# Shaping a minibinder against a bacterial CHRD domain

The target is a bacterial CHRD domain-containing protein. The site in question combines several strands with the loops around them, and the binder is a 76-residue helical miniprotein.

Target sequence: MRNLLLAAALLAALPALADSNRIRTRLSGAEEVPAVATRASGTFAAQLSSDRLSIEYELSFSGLQAPVTQAHIHVAQRDVNGGIVIWLCGSSSLPGPVGTPPCPQEGTVNGLITSANVLAVGAQQVGAGGLSAVLDAMRSGLAYVNVHTTASPGGEIRGQIGEGAFAPGT

Starting binder: MRRAREKAQKYGLSEDPERLLRQARSIEEARRRGELDKELSLLYLEAMVEALEEAGEDAREPLEAVRRIYEEARRE

Here is the predicted structure of the unmutated complex.
């Protein structure tokens, strides 16, 4: 009996050494809503700062079937479309907020997200500057990355940010 | 009502009326430069008008401005 309590204490000592400050997701047409028949693909990688006040990101993509117009992070569960909370890149027709980097047609865009980059989505109770609400959505699997083109104005490739993203260190 | 919001979200359009107006101006400029075709430009502008109509009185000035842009683009 006493040895079982020691075993339970040993289980509680197992480290949770997951790298919770990094995320990576893949984008495809199969994840679009509705799905898009494209061979285009992409990756989104991001790192949360240790103070949890900024996110450095890299969005890469290739094979898009028409001119790229914009890319964002949205809040919604898988298979549902939701509002824009963060711009990742824009174009001359859809440039995004001041300071939004331009979308390449193919290749990589890098950027920095702070609370200043978080847009309100009132219907989903995300306030302007609400980075903590967006981090909570990402952790709960309620955020996705989307790349739009002139042929697919609703989005050509999409990737859901996985549950557990940016979980606090406890 | 919900339909207009869902369409705007689908197209990556802002929910903020002032930002929608800036987007509409950028779209019209891109259309005039030949960077967007008329059909796609009207798709975006119509979705913006519908979203601003649902936003109510606080969006009256942006709505009137985007409506003018939409009507001009439609007439070409």
């Amino acid at each position: 009996m006493r040895n079982l309590l020691l075993a339970a204490a040993l289980l509680a000592a197992l480290p949770a050494l997951a790298d919770s400050n990094r995320i990576r997701t893949r984008l495809s047409g199969a994840e679009e809503v509705p799905a898009v028949a494209t061979r285009a693909s992409g990756t989104f990688a991001a790192q949360l700062s240790s103070d949890r006040l900024s996110i450095e990101y890299e969005l890469s993509f290739s094979g898009l079937q028409a001119p790229v117009t914009q890319a964002h992070i949205h809040v919604a569960q898988r298979d549902v479309n939701g509002g824009i909370v963060i711009w990742l890149c824009g174009s001359s027709s859809l440039p995004g907020p001041v300071g939004t980097p331009p979308c390449p047609q193919e290749g990589t865009v890098n950027g920095l997200i702070t609370s200043a980059n978080v847009l309100a989505v009132g219907a989903q109770q995300v306030g302007a500057g609400g980075l903590s609400a967006v981090l909570d959505a990402m952790r709960s699997g309620l955020a996705y990355v989307n790349v739009h083109t002139t042929a697919s104005p609703g989005g050509e490739i999409r990737g859901q940010i996985g549950e557990g993203a940016f979980a606090p260190g406890t | 009502m919900r339909r207009a919001r869902e369409k705007a979200q689908k197209y990556g359009l802002s929910e903020d009326p002032e930002r929608l107006l800036r987007q509409a101006r950028s779209i019209e400029e891109a259309r005039r430069r030949g960077e967007l075709d008329k059909e796609l430009s009207l798709l975006y502008l119509e979705a913006m008008v519908e979203a601003l109509e649902e936003a109510g009185e606080d969006a009256r000035e942006p709505l009137e401005a985007v409506r003018r842009i939409y009507e001009e683009a439609r007439r070409e």

All structures here are computed, so every effect on binding is a prediction rather than a measurement. Each step makes one or more replacements in the binder and is compared with the running best, initially the starting design.

## The end of helix 1 and the adjoining loop

Do Y11I, G12A and L40H together sacrifice predicted binding strength? Yes, a great deal of it. In the starting binder, Y11 hydrogen-bonds through its backbone to target Q70 and rests against P153. The binder's G12, in the loop, lies near target Q70, H72 and W87, while L40 on helix 3 meets target T150 and P153. The variant has no reliable pose. Disturbing two hydrophobic contacts with P153 could be responsible, as could enlarging the glycine, but this step cannot separate them.

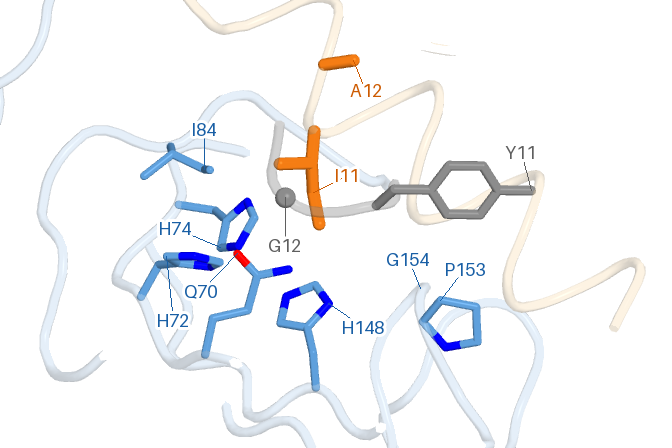
Y11I and G12A are overlaid on the earlier pose near target Q70, H72 and P153, with old side chains gray, new ones orange and target residues blue. Only one of the repeated predictions is pictured each time, with dashes for its possible hydrogen bonds; the discussion ignores those that don't recur across predictions.

Q9E: keep or toss, as far as predicted binding goes? Toss; it worsens sharply. The binder's Q9, on helix 1, lies against target G82 and G83, and with glutamate there the model finds no convincing placement. The two side chains are similar in shape, which points to charge: a glycine surface probably offers little to compensate a partly buried carboxylate.

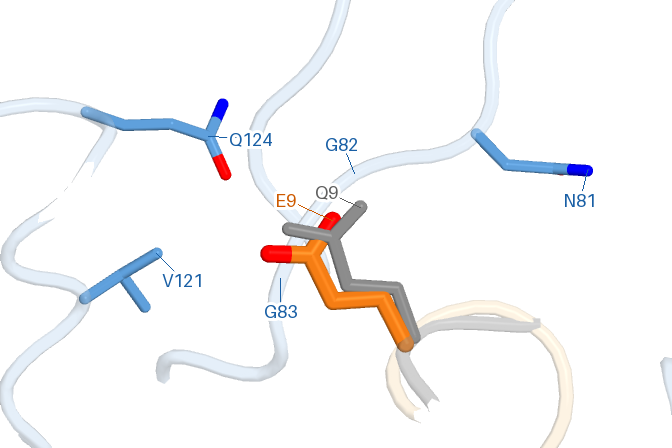
Q9E is overlaid on the earlier pose beside target N81, G82 and G83.

How does K10E look for binding? Poor; predicted binding deteriorates greatly. The binder's K10 hydrogen-bonds to the backbone of target V33 and touches G154. Glutamate trades these for hydrogen bonds to target N81 and, through the backbone, H148, while binder Q9 loses contact with G82. The new bonds are evidently not enough, perhaps because a negative charge is unwelcome near target E32.

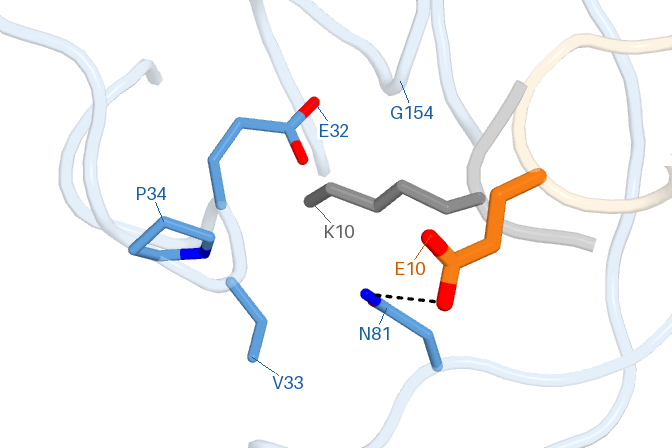
K10E is shown with target E32, V33, N81 and G154.

Would the G12L variant be expected to bind less well than the running best? Yes, far less well. The binder's G12 only grazes target Q70, H72, I84, W87 and H148, which can make it look like a gap waiting to be filled. Yet leucine leaves no dependable pose. There may be no room for a side chain, or the loop may need a backbone shape that glycine adopts most easily.

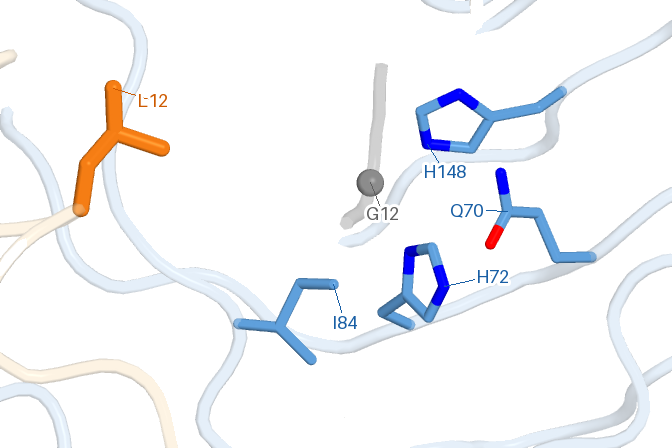
G12L is overlaid on the earlier pose among target Q70, H72, I84 and H148.

Do Q9A, K10Y and R25E cost the binder any predicted strength? No, strength improves, and all three enter the running best. The binder's A9 only skims the glycines that glutamine lay against. Its Y10 keeps the contact with target G154 but gives up lysine's hydrogen bond to V33. Position 25, on helix 2, has no lasting target contact before or after, and binder L43 comes off target P153. A small residue beside a broad aromatic ring may fit these loops better, but the contacts do not explain the gain, and no one replacement can claim it.

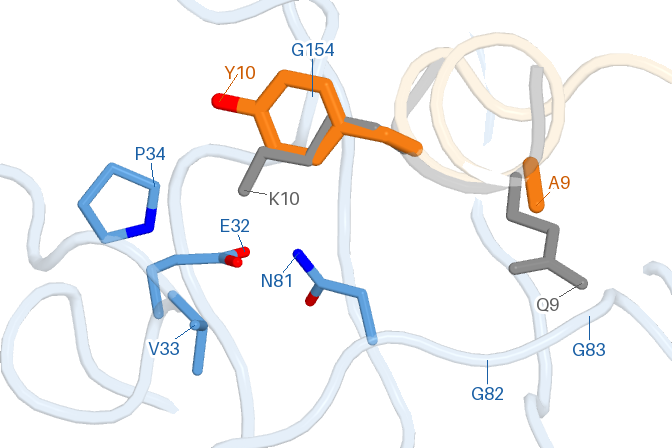
K10Y and Q9A are shown with target V33, P34, G82, G83 and G154.

A9V, Y10V and E15D: keep or toss? Toss; modelled binding worsens. The binder's V9 presses on target N81, G82 and G83, while V10 touches N81 and makes a backbone-to-backbone hydrogen bond with G154. Binder L43 also returns to target P153. In the binder's loop, however, the shorter D15 largely loses glutamate's contact with target V121. That loss could matter, as could placing two β-branched valines in a helix. Added contacts do not guarantee a better design.

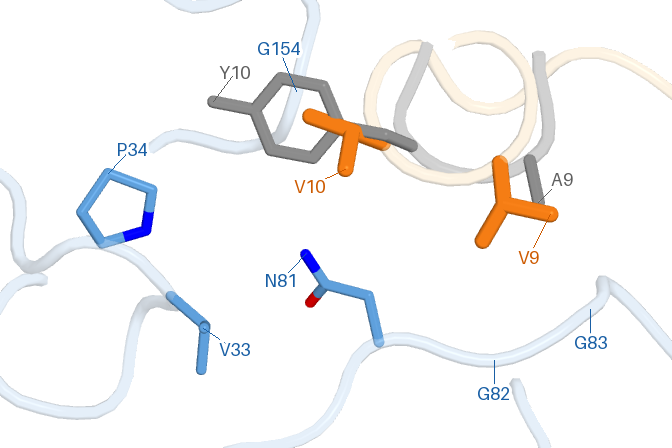
Y10V and A9V are shown beside target N81, G82, G83 and G154.

What is the binding outlook for G12F? Poor, with a steep predicted decline. Where the binder's glycine sits lightly against target Q70, H72 and their neighbors, phenylalanine yields no trustworthy complex. An aromatic ring fares as leucine does, strengthening the inference that this position has little tolerance for bulk.

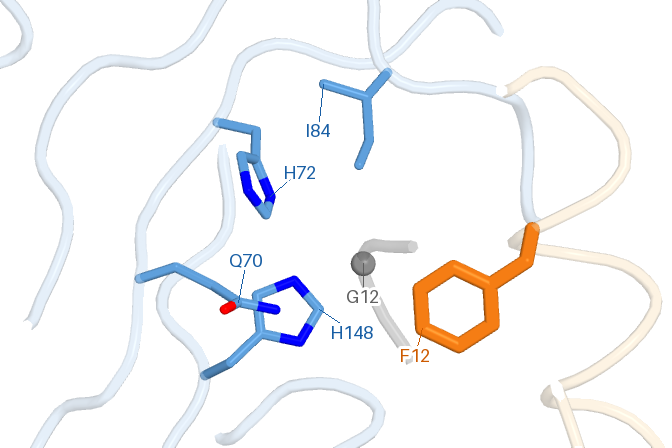
G12F is overlaid on the earlier pose near target Q70, H72, I84 and H148.

## Helix 2, its flanking loops and helix 4

Would a variant with L13F, Q23M and S26N be predicted to bind less well than the running best? Yes, by a wide margin. The binder's loop residue L13 brushes target I84 and L94, while on helix 2, Q23 meets target L94 and S26 meets S93. No credible pose remains after the replacements. Larger residues at 13 and 26 may crowd the target, and methionine lacks glutamine's polar amide, but their separate effects are unknown.

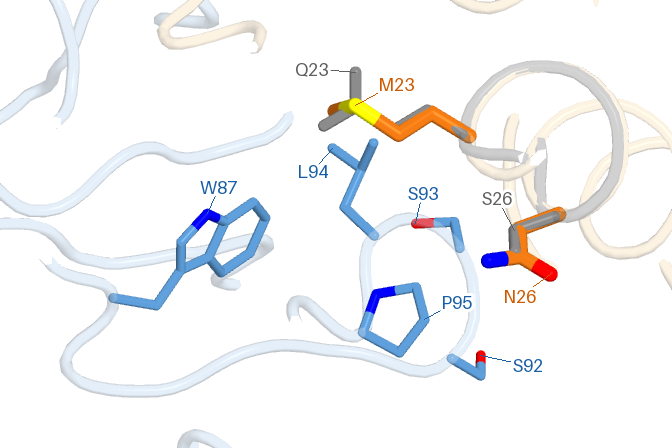
S26N and Q23M are shown with target W87, S93, L94 and P95.

Do A9Q and E35M give up binding strength in the model? Yes, and the loss is large. The binder's Q9 regains its contact with target G82 and G83, while M35, in the loop after helix 2, cannot make glutamate's hydrogen bond to target S92. The missing bond may be costly, or glutamine may sit badly beside the binder's Y10. Either would fit the result.

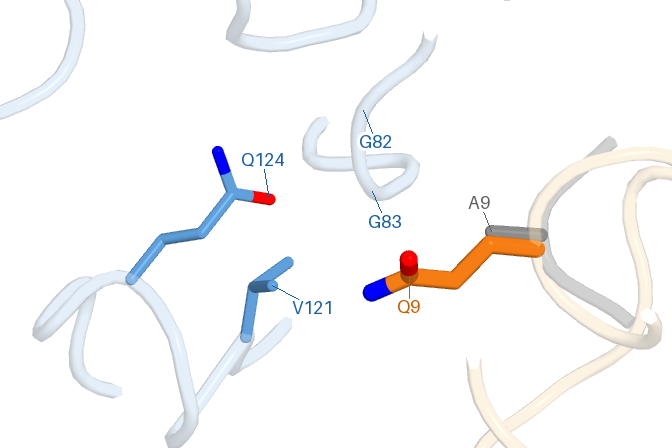
A9Q is shown near target G82, G83, V121 and Q124.

Are E71R and A73V ones to keep or toss? Keep; predicted binding improves, and the pair joins the running best. Both positions lie on the binder's helix 4, and neither engages the target consistently before or after. The contacts therefore offer no explanation, though an indirect effect on the binder's fold or overall charge is possible.

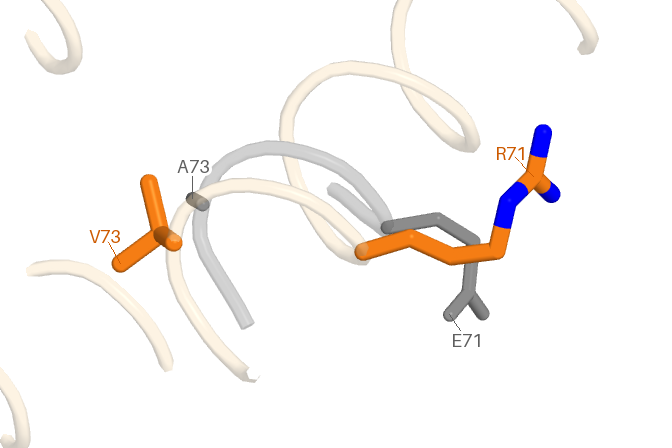
E71R and A73V are shown with no target residue close enough to be drawn.

## Around the binder's tyrosines

How do A9Q and Y10E look for binding? Poor; the predicted drop is severe. In the running best, A9 lightly touches the target around G82 and G83, and Y10 lies against target N81 and G154. The variant cannot be placed with confidence. This agrees with the earlier result for glutamate at binder position 10, although the glutamine may contribute too.

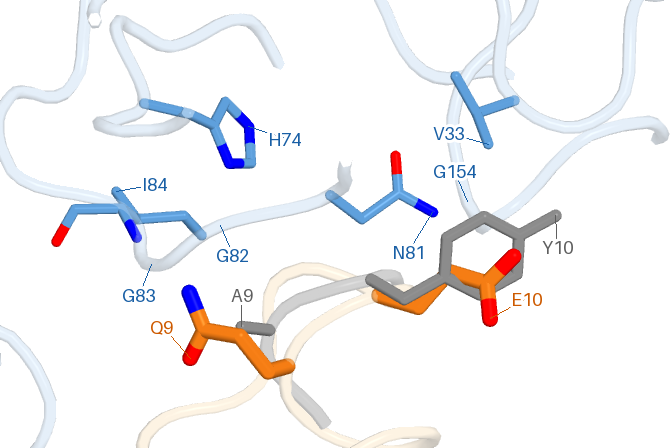
Y10E and A9Q are shown with target N81, G82, G83 and G154.

Would the L13W and Y44L variant bind less well than the running best, as modelled? Yes, much less well. The binder's Y44, on helix 3, spans target L94 and P153, while L13 makes only glancing contact with I84 and L94. The variant has no reliable pose. Leucine may be too short to bridge the two target residues, and tryptophan may overfill the space at 13.

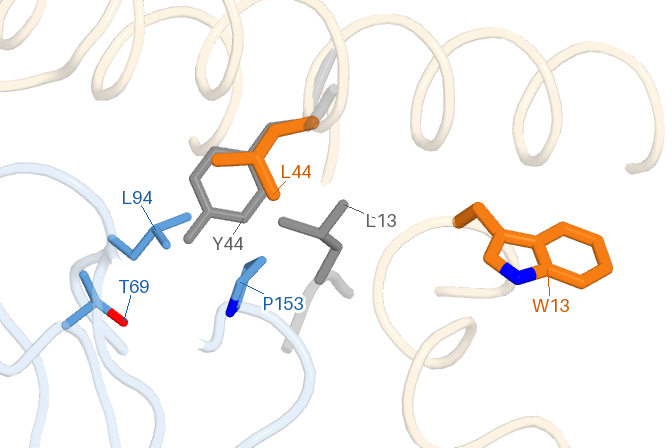
Y44L and L13W are overlaid on the earlier pose near target T69, L94 and P153.

Do Y10L and E35D sacrifice predicted strength? Yes, some is sacrificed. The binder's L10 still touches target G154 but no longer meets N81, and D35, one carbon shorter than glutamate, loses the hydrogen bond to target S92. Binder L43 regains target P153, yet the design still falls behind. Reduced reach at either position is a plausible cause.

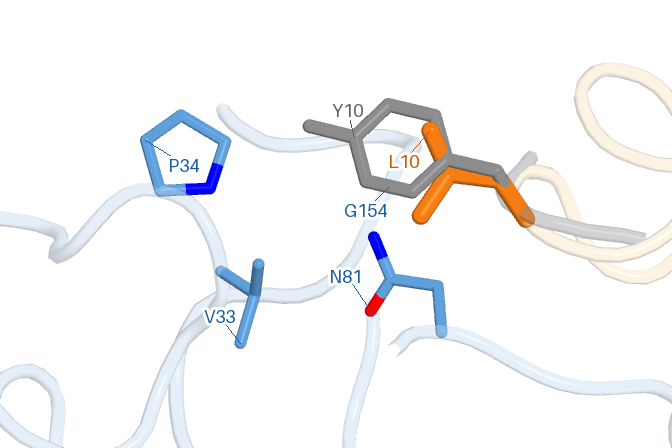
Y10L is shown with target V33, P34, N81 and G154.

Y10M: keep or toss, binding-wise? Toss; computed binding weakens. Like leucine, methionine keeps target G154 and loses N81. Because this replacement comes alone, it shows that the model prefers tyrosine at binder position 10. The likely reason is that a broad, rigid ring covers these loops better than a flexible hydrophobic chain does.

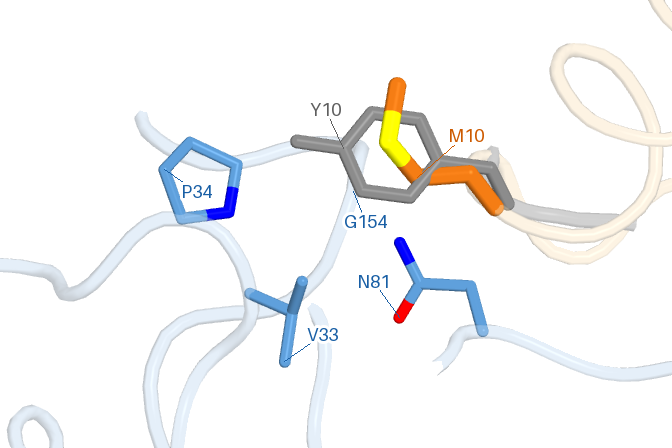
Y10M is shown beside target V33, P34, N81 and G154.

## Helices 2 and 3

How do R19Y, L36F and L40Y look for binding? Poor; it is predicted to deteriorate drastically. The binder's R19, on helix 2, scarcely reaches target L119, while its L36 rests on target S93 and its L40 on T150 and P153. With three aromatic rings in their place, no convincing pose emerges. The leucine sites may lack room for rings. Both variants that alter L40 fare badly, though neither tests it alone.

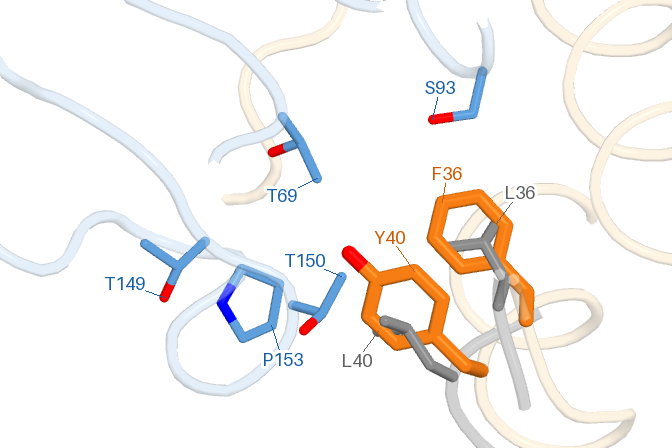
L40Y and L36F are shown near target T69, S93, T150 and P153.

Would the R19L variant be expected to bind less well than the running best? No, it would bind better, and it becomes the running best. In place of arginine's faint contact with target L119, leucine settles against target G96 and P97, a surface that plausibly suits a compact nonpolar side chain. The binder's S14 gains a hydrogen bond to target W87, and its Q23 now touches W87 and hydrogen-bonds to the backbone of P95. Meanwhile, binder E35 and L36 let go of target S92 and S93. The binder appears to shift its grip, and the E35 hydrogen bond proves dispensable in this arrangement.

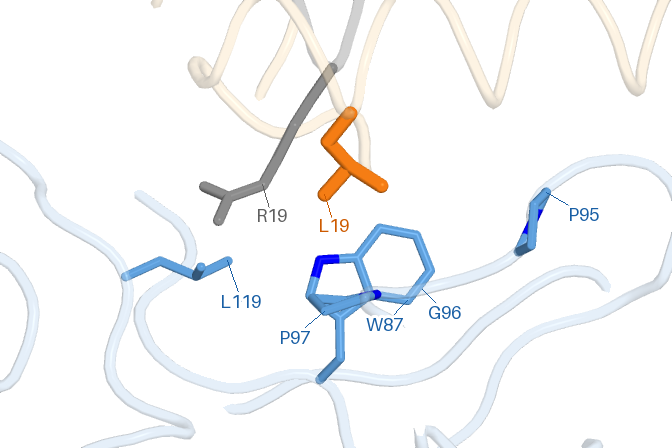
R19L is shown with target W87, P95, G96, P97 and L119.

## What this target wants from a binder

The best design overall carries Q9A, K10Y, R19L, R25E, E71R and A73V. It is predicted to bind far better than the starting design, and its interface is modelled with confidence.

Final binder: MRRAREKAAYYGLSEDPELLLRQAESIEEARRRGELDKELSLLYLEAMVEALEEAGEDAREPLEAVRRIYREVRRE

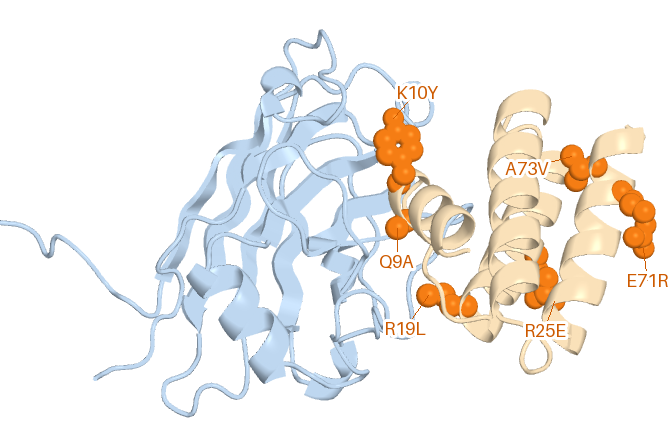
The final complex has the target in pale blue, the binder in pale orange and the side chains that differ from the start as orange spheres.

The predictions favor a close fit from helix 1 and its loop. Binder Y10 provides an aromatic face for target P34 and G154, the backbones of Y11 and G12 hydrogen-bond to target Q70, and the small, polar S14 bonds to target W87. Alanine at binder position 9 accompanies the best designs, though it is never tested alone.

On helix 2, they favor nonpolar leucine at 19, against target G96 and P97. The binder's R22 and Q23 supply hydrogen bonds to the target backbone at G96 and P95, while S26, I27 and A30 line the target's S93 to P95 stretch. Binder Y11, L40 and Y44 surround target P153 with hydrophobic surface, and Y44 also reaches L94. These three seem worth preserving, although they are only ever replaced in combinations.

The predictions argue most directly against glutamate at binder positions 9 and 10, methionine in place of Y10, and bulky side chains at 12. More tentatively, they discourage aromatic rings at 13, 36 and 40.